A minibinder against a DUF1820 domain-containing protein

The binder covers a surface made of several beta strands, neighbouring loops and a short stretch of helix on a DUF1820 domain-containing protein from a Gammaproteobacteria bacterium. The surface mixes aromatic and aliphatic side chains with polar and charged ones. All structures and binding outcomes here are computational estimates, and none has been measured.

Target sequence: MADDKKHVYRIYFHNQGQIYEVYAHSIYQSDLYGFVEIEDYVFGEKSQMVIDPSEDKLRTEFAGVQRSFIPIHAIVRVDEVEKEGTAKITDSAGATVTPFPLPMPDKKG

Starting binder, 90 residues: DSLFIVMSTEESRSRGEITISATVRIRAGGQEELVFLLANRDEFTRSLQSASARVVRRKMRRAAGEPVEVEPVASEQLSDNEFRFTFRVR

The two are predicted to dock like this:
Amino acid sequence: MADDKKHVYRIYFHNQGQIYEVYAHSIYQSDLYGFVEIEDYVFGEKSQMVIDPSEDKLRTEFAGVQRSFIPIHAIVRVDEVEKEGTAKITDSAGATVTPFPLPMPDKKG
Amino acid sequence: DSLFIVMSTEESRSRGEITISATVRIRAGGQEELVFLLANRDEFTRSLQSASARVVRRKMRRAAGEPVEVEPVASEQLSDNEFRFTFRVR
């Protein structure tokens, strides 16, 4: 079986009163208790040319970052999608964080 | 507001040894979260180092195509929100 497709995940999480929408190839439970790991962010490199201040801010904020550890209770939702979209920041306007269930120890990153 | 942690790694080769330096930064979080971390600093630091070692091992195993051994050799706190862990890889 030759499956060359990389998975693309669309991840929403709370940060500083805003909701970050980002795209990455991997997200999984961390050995760091209460966190998930996001690996291989997708910005700009694979998108069409898009003039979007939010994406540009996020690209700069995550420049050089190979991996993020996000508290599981900050994750709003995770979707597997066919291809990346434009990363965005929007106001959360009183949104409530809905935590994922705590993961069992399983896979090492 | 929640805090989250970002990591970057750099590889260095010297005298036949491979050394990986993982820089870990705590980003975003309220004052309460930071106070909690500082109150539990030793345990939190050990957990960060362990998680970092797993990241390094996975990355180096993928690059080498075979299992590697990862040994922590240094742990330092660069600032209130920044740590560096150094590993030897064989």

The starting binder has no reliably predicted position on the target. Each trial mutates the working design, meaning the best sequence so far, and is compared with it.

Trial 1 makes R58Q in the binder's second helix, and predicted binding is essentially unchanged. The binder cannot be placed with confidence whether it has charged arginine or neutral glutamine here, so there are no contacts to compare. Arg58 stays.

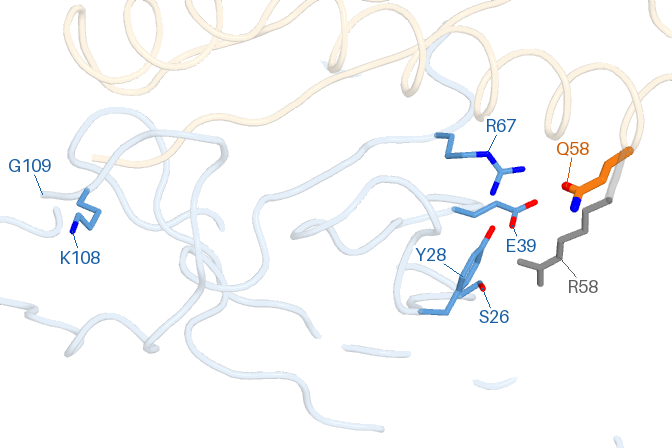
R58Q near target Tyr28, Glu39 and Arg67, with the old side chain in gray, the new one in orange and target residues in blue. Throughout, dashed lines are the polar contacts of just the one model drawn; the text counts only contacts that most of the models share.

Trial 2 makes R54A, one turn earlier in that helix, and predicted affinity rises sharply. The binder now takes a defined position, with Ala54 against target Asp31. Alanine suits a helix, and its small size probably lets this one approach the target loop more closely than arginine allows. R54A enters the working design.

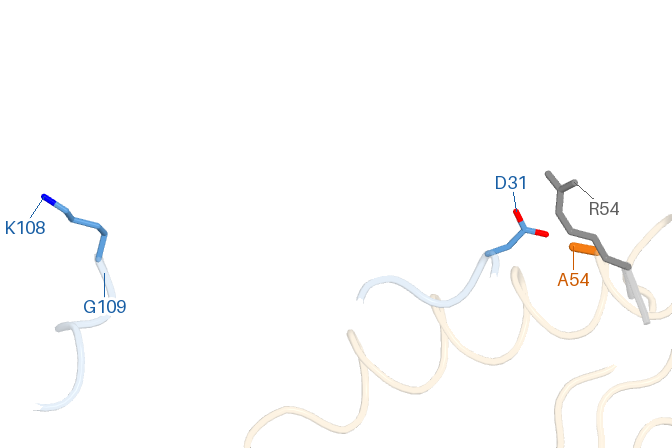
R54A with target Asp31, Lys108 and Gly109.

In trial 3, R58H, predicted affinity is lower. The binder's Arg58 lies against target Tyr28, hydrogen bonds to it and forms salt bridges with target Asp31 and Glu37, although it is also near the positive target Arg67. His58 makes no lasting contact, and the binder's Ala54 loses touch with target Asp31. Histidine is shorter and mostly uncharged, so it probably cannot reach or attract the same partners. Arg58 is kept.

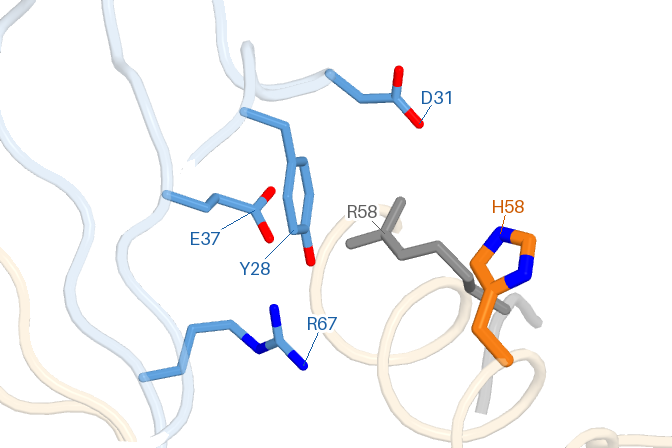
R58H with target Tyr28, Asp31, Glu37 and Arg67.

Trial 4 puts M7N in the binder's first strand, and predicted binding is greatly reduced. Met7 makes backbone hydrogen bonds with target Gln66 and Arg67 and rests against target Arg67 and Phe69. With asparagine, the complex is no longer reliably predicted. Asparagine has the same backbone groups, so the likely cause is the loss of a long nonpolar side chain that supports the strand pairing. Met7 stays.

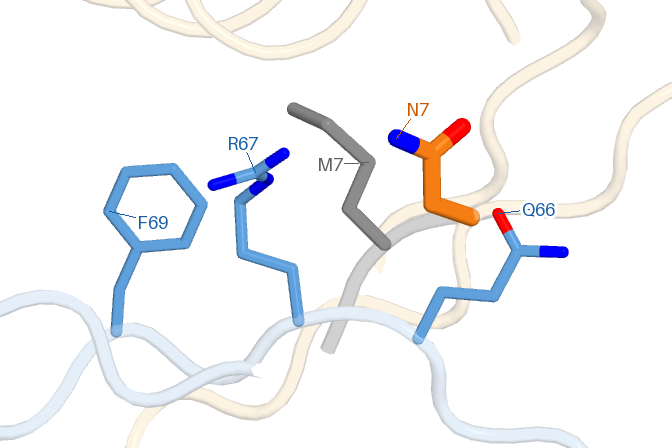
M7N with target Gln66, Arg67 and Phe69.

Trial 5, A54K, is far inferior by the score. Where Ala54 sits against target Asp31, lysine leaves the binder without a dependable placement. A positive charge beside an aspartate might look attractive, but both lysine and arginine fare badly here, which suggests that there is too little room for a long side chain. Ala54 remains.

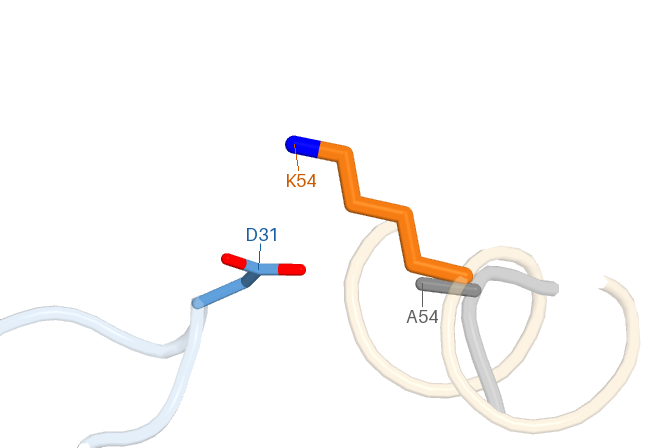
A54K beside target Asp31.

Trial 6 combines V55A and K59R in the second helix, and predicted affinity is higher. Ala55 touches target Arg67, as valine does. Lys59 only grazes target Gln66 and Arg67, and Arg59 similarly grazes target Glu39 and Gln66. Elsewhere, the binder's Thr9 gains packing against target Gln66, while its Arg58 loses the salt bridges to target Asp31 and Glu37 but also moves clear of target Arg67. A small resettling of the helix may ease charge repulsion, though neither mutation can be credited alone. Both are carried forward.

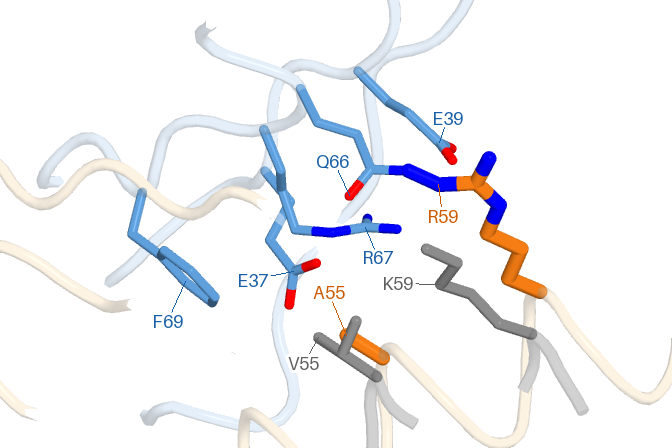
V55A and K59R with target Glu37, Glu39, Gln66, Arg67 and Phe69.

With M7E and A51Y together in trial 7, predicted affinity falls steeply. In the working design, Met7 covers target Arg67 and Phe69, and Ala51 in the second helix fits against target Asp31 and Leu32. The variant has no trustworthy bound position. Burying a charge beside the phenylalanine could be costly, as could crowding the loop with tyrosine, and the trial cannot separate these effects. Neither mutation is kept.

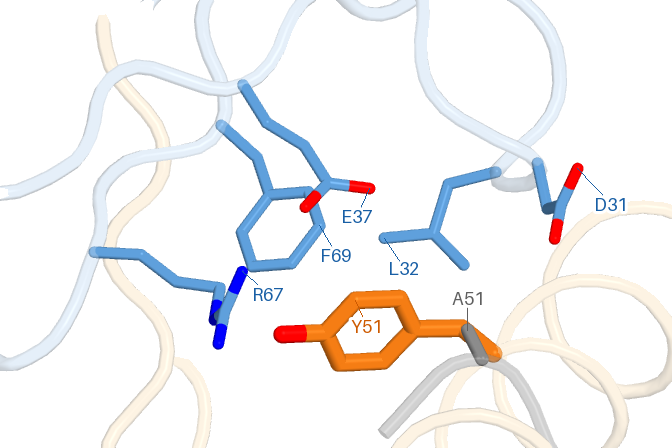
A51Y with target Asp31, Leu32, Glu37, Arg67 and Phe69.

Trial 8 makes I5W in the first strand, and predicted affinity is much lower. Ile5 packs against target Phe35 and Phe69 and pairs its backbone with that of Phe69. With tryptophan, the binder's placement becomes uncertain. Although hydrophobic, the large rigid ring is probably too bulky to fit while the strands stay paired. Ile5 stays.

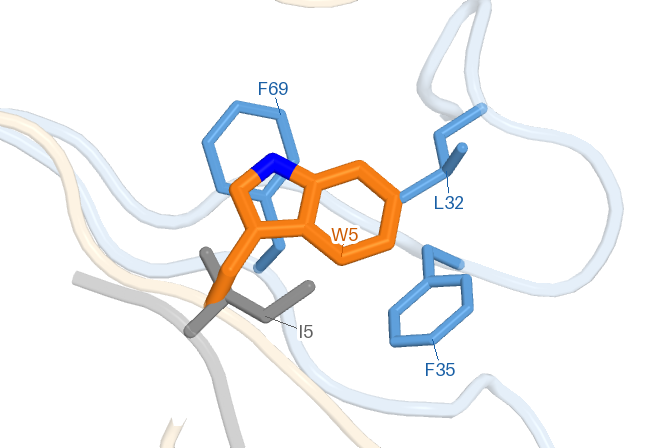
I5W, with the variant laid onto the earlier design's pose, near target Leu32, Phe35 and Phe69.

Trial 9 tries I5T at the same position, and predicted binding is reduced. The binder shifts, and Thr5 meets target Val65 instead of the phenylalanines, losing the backbone bond to target Phe69. The binder's Phe4 leaves target Phe62, Ser68 and Ile70 for Phe35, while its Leu3 takes over target Phe62 and Ile70. This looks like a strand slipping out of register. Threonine is branched like isoleucine, but is probably too small and polar to anchor the strand on the aromatic patch. Ile5 is again retained.

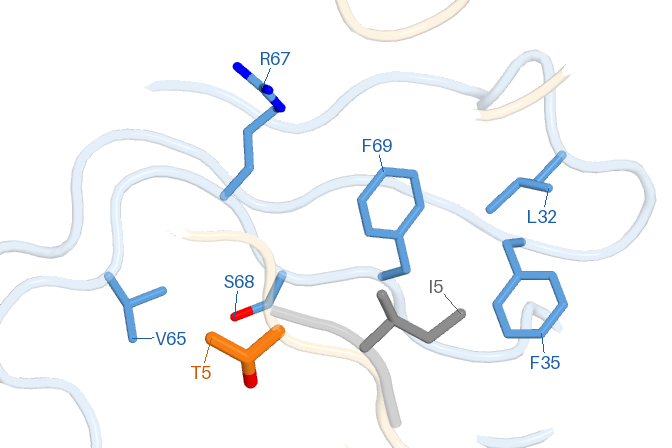
I5T with target Phe35, Val65, Ser68 and Phe69.

Trial 10, V6A, leaves predicted binding about the same. Either side chain at this first-strand position touches target Val65, and the binder's Leu3 gains contact with target Phe35. Valine's extra bulk seems to matter little, but with no clear gain the working design keeps Val6.

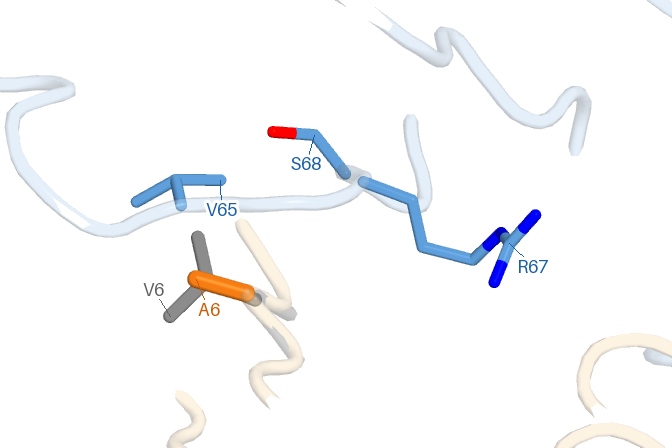
V6A with target Val65, Arg67 and Ser68.

Trial 11 makes T9I further along the first strand, and predicted affinity falls. Thr9 both touches and hydrogen bonds to target Gln66, whereas isoleucine only brushes it. Loss of the hydroxyl is the likely cause, and a new salt bridge between the binder's Arg27 and target Glu61 does not make up the difference. Thr9 stays.

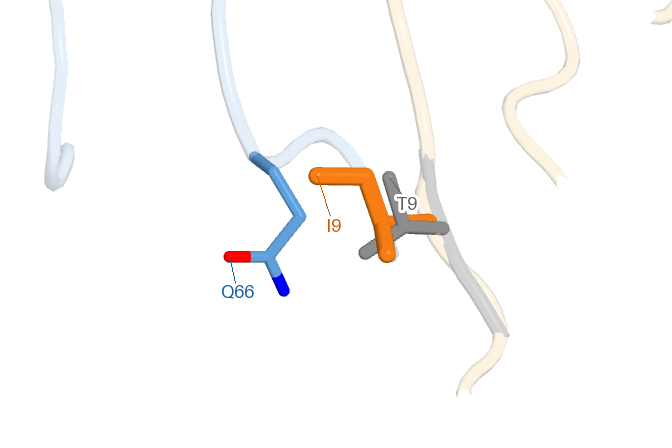
T9I beside target Gln66, with the old binder laid onto the new pose.

Trial 12, F4L in the first strand, is far superior by the score. Phe4 contacts target Phe62, Ser68 and Ile70, and leucine keeps the hydrophobic partners while giving up Ser68. Nearby, the binder's Ser2 gains a hydrogen bond to the backbone of target Gln16, and its Leu3 settles against target Phe35 and Pro71. The smaller, more flexible leucine appears to let the start of the strand lie closer to the target. F4L joins the working design.

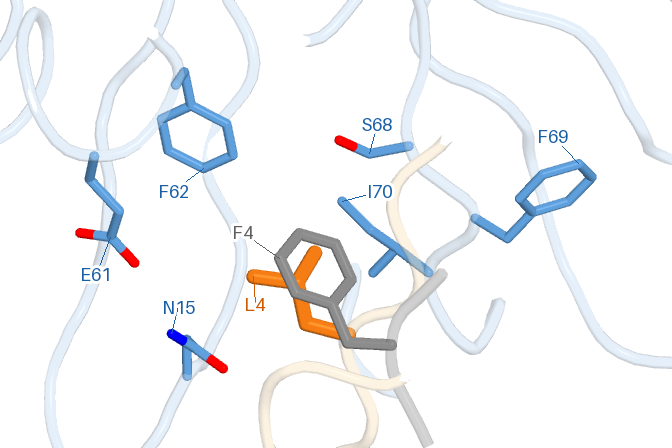
F4L with target Asn15, Phe62, Ser68 and Ile70.

In trial 13, L3I, predicted affinity holds roughly steady. Leu3 rests on target Phe35 and Pro71, while isoleucine only skims target Phe69 and Pro71, and the bond from the binder's Ser2 to target Gln16 disappears. The contacts do not explain why these losses cost so little. Leu3 is kept.

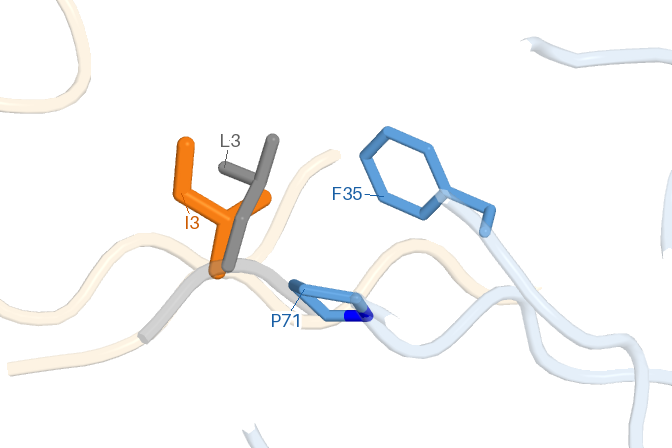
L3I with target Phe35 and Pro71.

Trial 14 pairs T9I with R27Y in the second strand, and predicted affinity is lower. Ile9 still touches target Gln66 but lacks threonine's hydrogen bond. Arg27 hydrogen bonds to the backbone of target Glu61, whereas Tyr27 makes only glancing contact with target Gln16. The binder shifts, and its Ser8 gains a hydrogen bond to the backbone of target Gly64. The lost polar contacts plausibly matter, but T9I is unfavorable alone in trial 11, so the effect of R27Y is uncertain. Both are dropped.

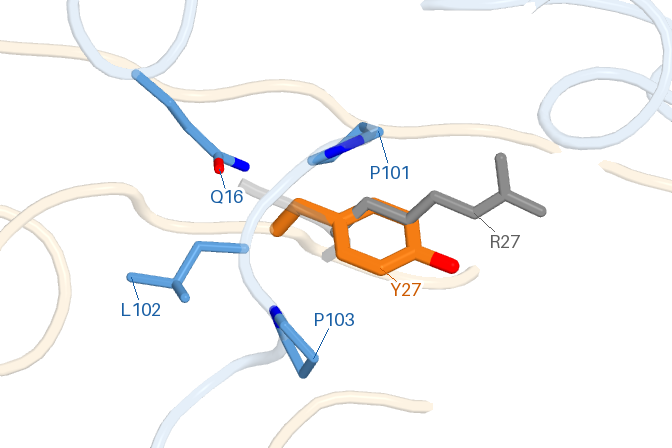
R27Y with target Gln16, Pro101, Leu102 and Pro103, with the old binder laid onto the new pose.

Trial 15 combines G29A in the second strand with F36M in the first helix, and predicted binding is improved. Gly29 lightly brushes target Gln16 and Phe36 lies against target Met104 and Pro105, but neither replacement holds a consistent target contact. The contacts therefore do not account for the gain. Alanine may stiffen the strand, or releasing the target's tail may help, and the two mutations are not tested separately. Both are carried forward.

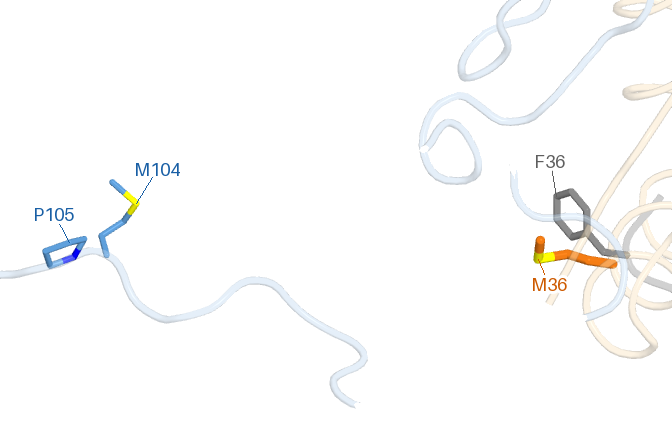
F36M with target Met104 and Pro105.

Trial 16 makes A28V in the second strand, and predicted binding is effectively unchanged. Both residues lie against target Gln16, so the extra nonpolar bulk seems to add little beside this polar side chain. Ala28 stays.

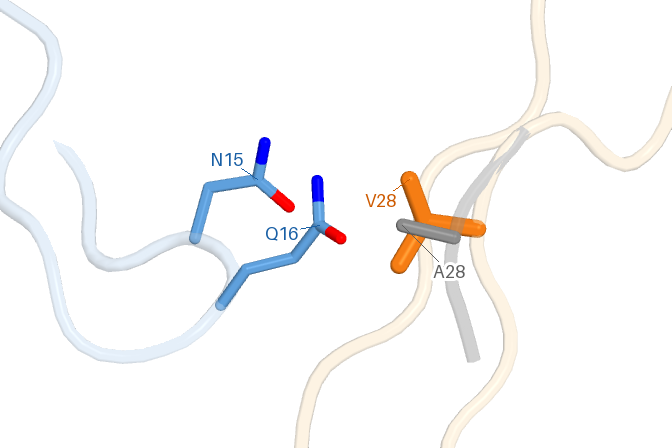
A28V with target Asn15 and Gln16.

The best design overall is the one from trial 15, carrying F4L, G29A, F36M, R54A, V55A and K59R. Its predicted affinity is far higher than that of the start, and its interface is modelled with confidence.

Final sequence: DSLLIVMSTEESRSRGEITISATVRIRAAGQEELVMLLANRDEFTRSLQSASAAAVRRRMRRAAGEPVEVEPVASEQLSDNEFRFTFRVR

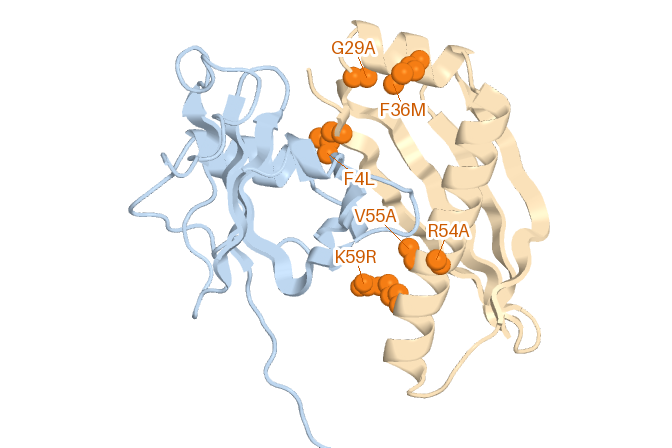
The whole final complex, with the target in pale blue, the binder in pale orange and side chains that differ from the start as orange spheres.

The predictions favor a binder whose first strand pairs with the target backbone at Gln66, Arg67 and Phe69 and carries medium-sized hydrophobic side chains. The binder's Ile5 covers target Phe35 and Phe69, its Met7 covers target Arg67 and Phe69, and leucine is preferred to phenylalanine at position 4, against target Phe62 and Ile70. Binder positions 3, 6 and 28 tolerate the modest aliphatic swaps tried. Around this core, the binder's Ser2, Thr9 and Arg27 hydrogen bond to target Gln16, Gln66 and Glu61 respectively, with the clearest evidence for Thr9.

On the second helix, the predictions favor small residues where it approaches the target, above all Ala54 against target Asp31, with Ala51 and Ala55 alongside. Longer side chains fit further along: in the final model the binder's Arg58 lies on target Tyr28, and its Arg59 and Arg62 form salt bridges with target Glu39 and Asp40, although no trial isolates their value. The changes to avoid, by these predictions, are a long basic residue at binder position 54, a very bulky or small polar residue at 5, a polar replacement at 7, isoleucine at 9 and histidine at 58.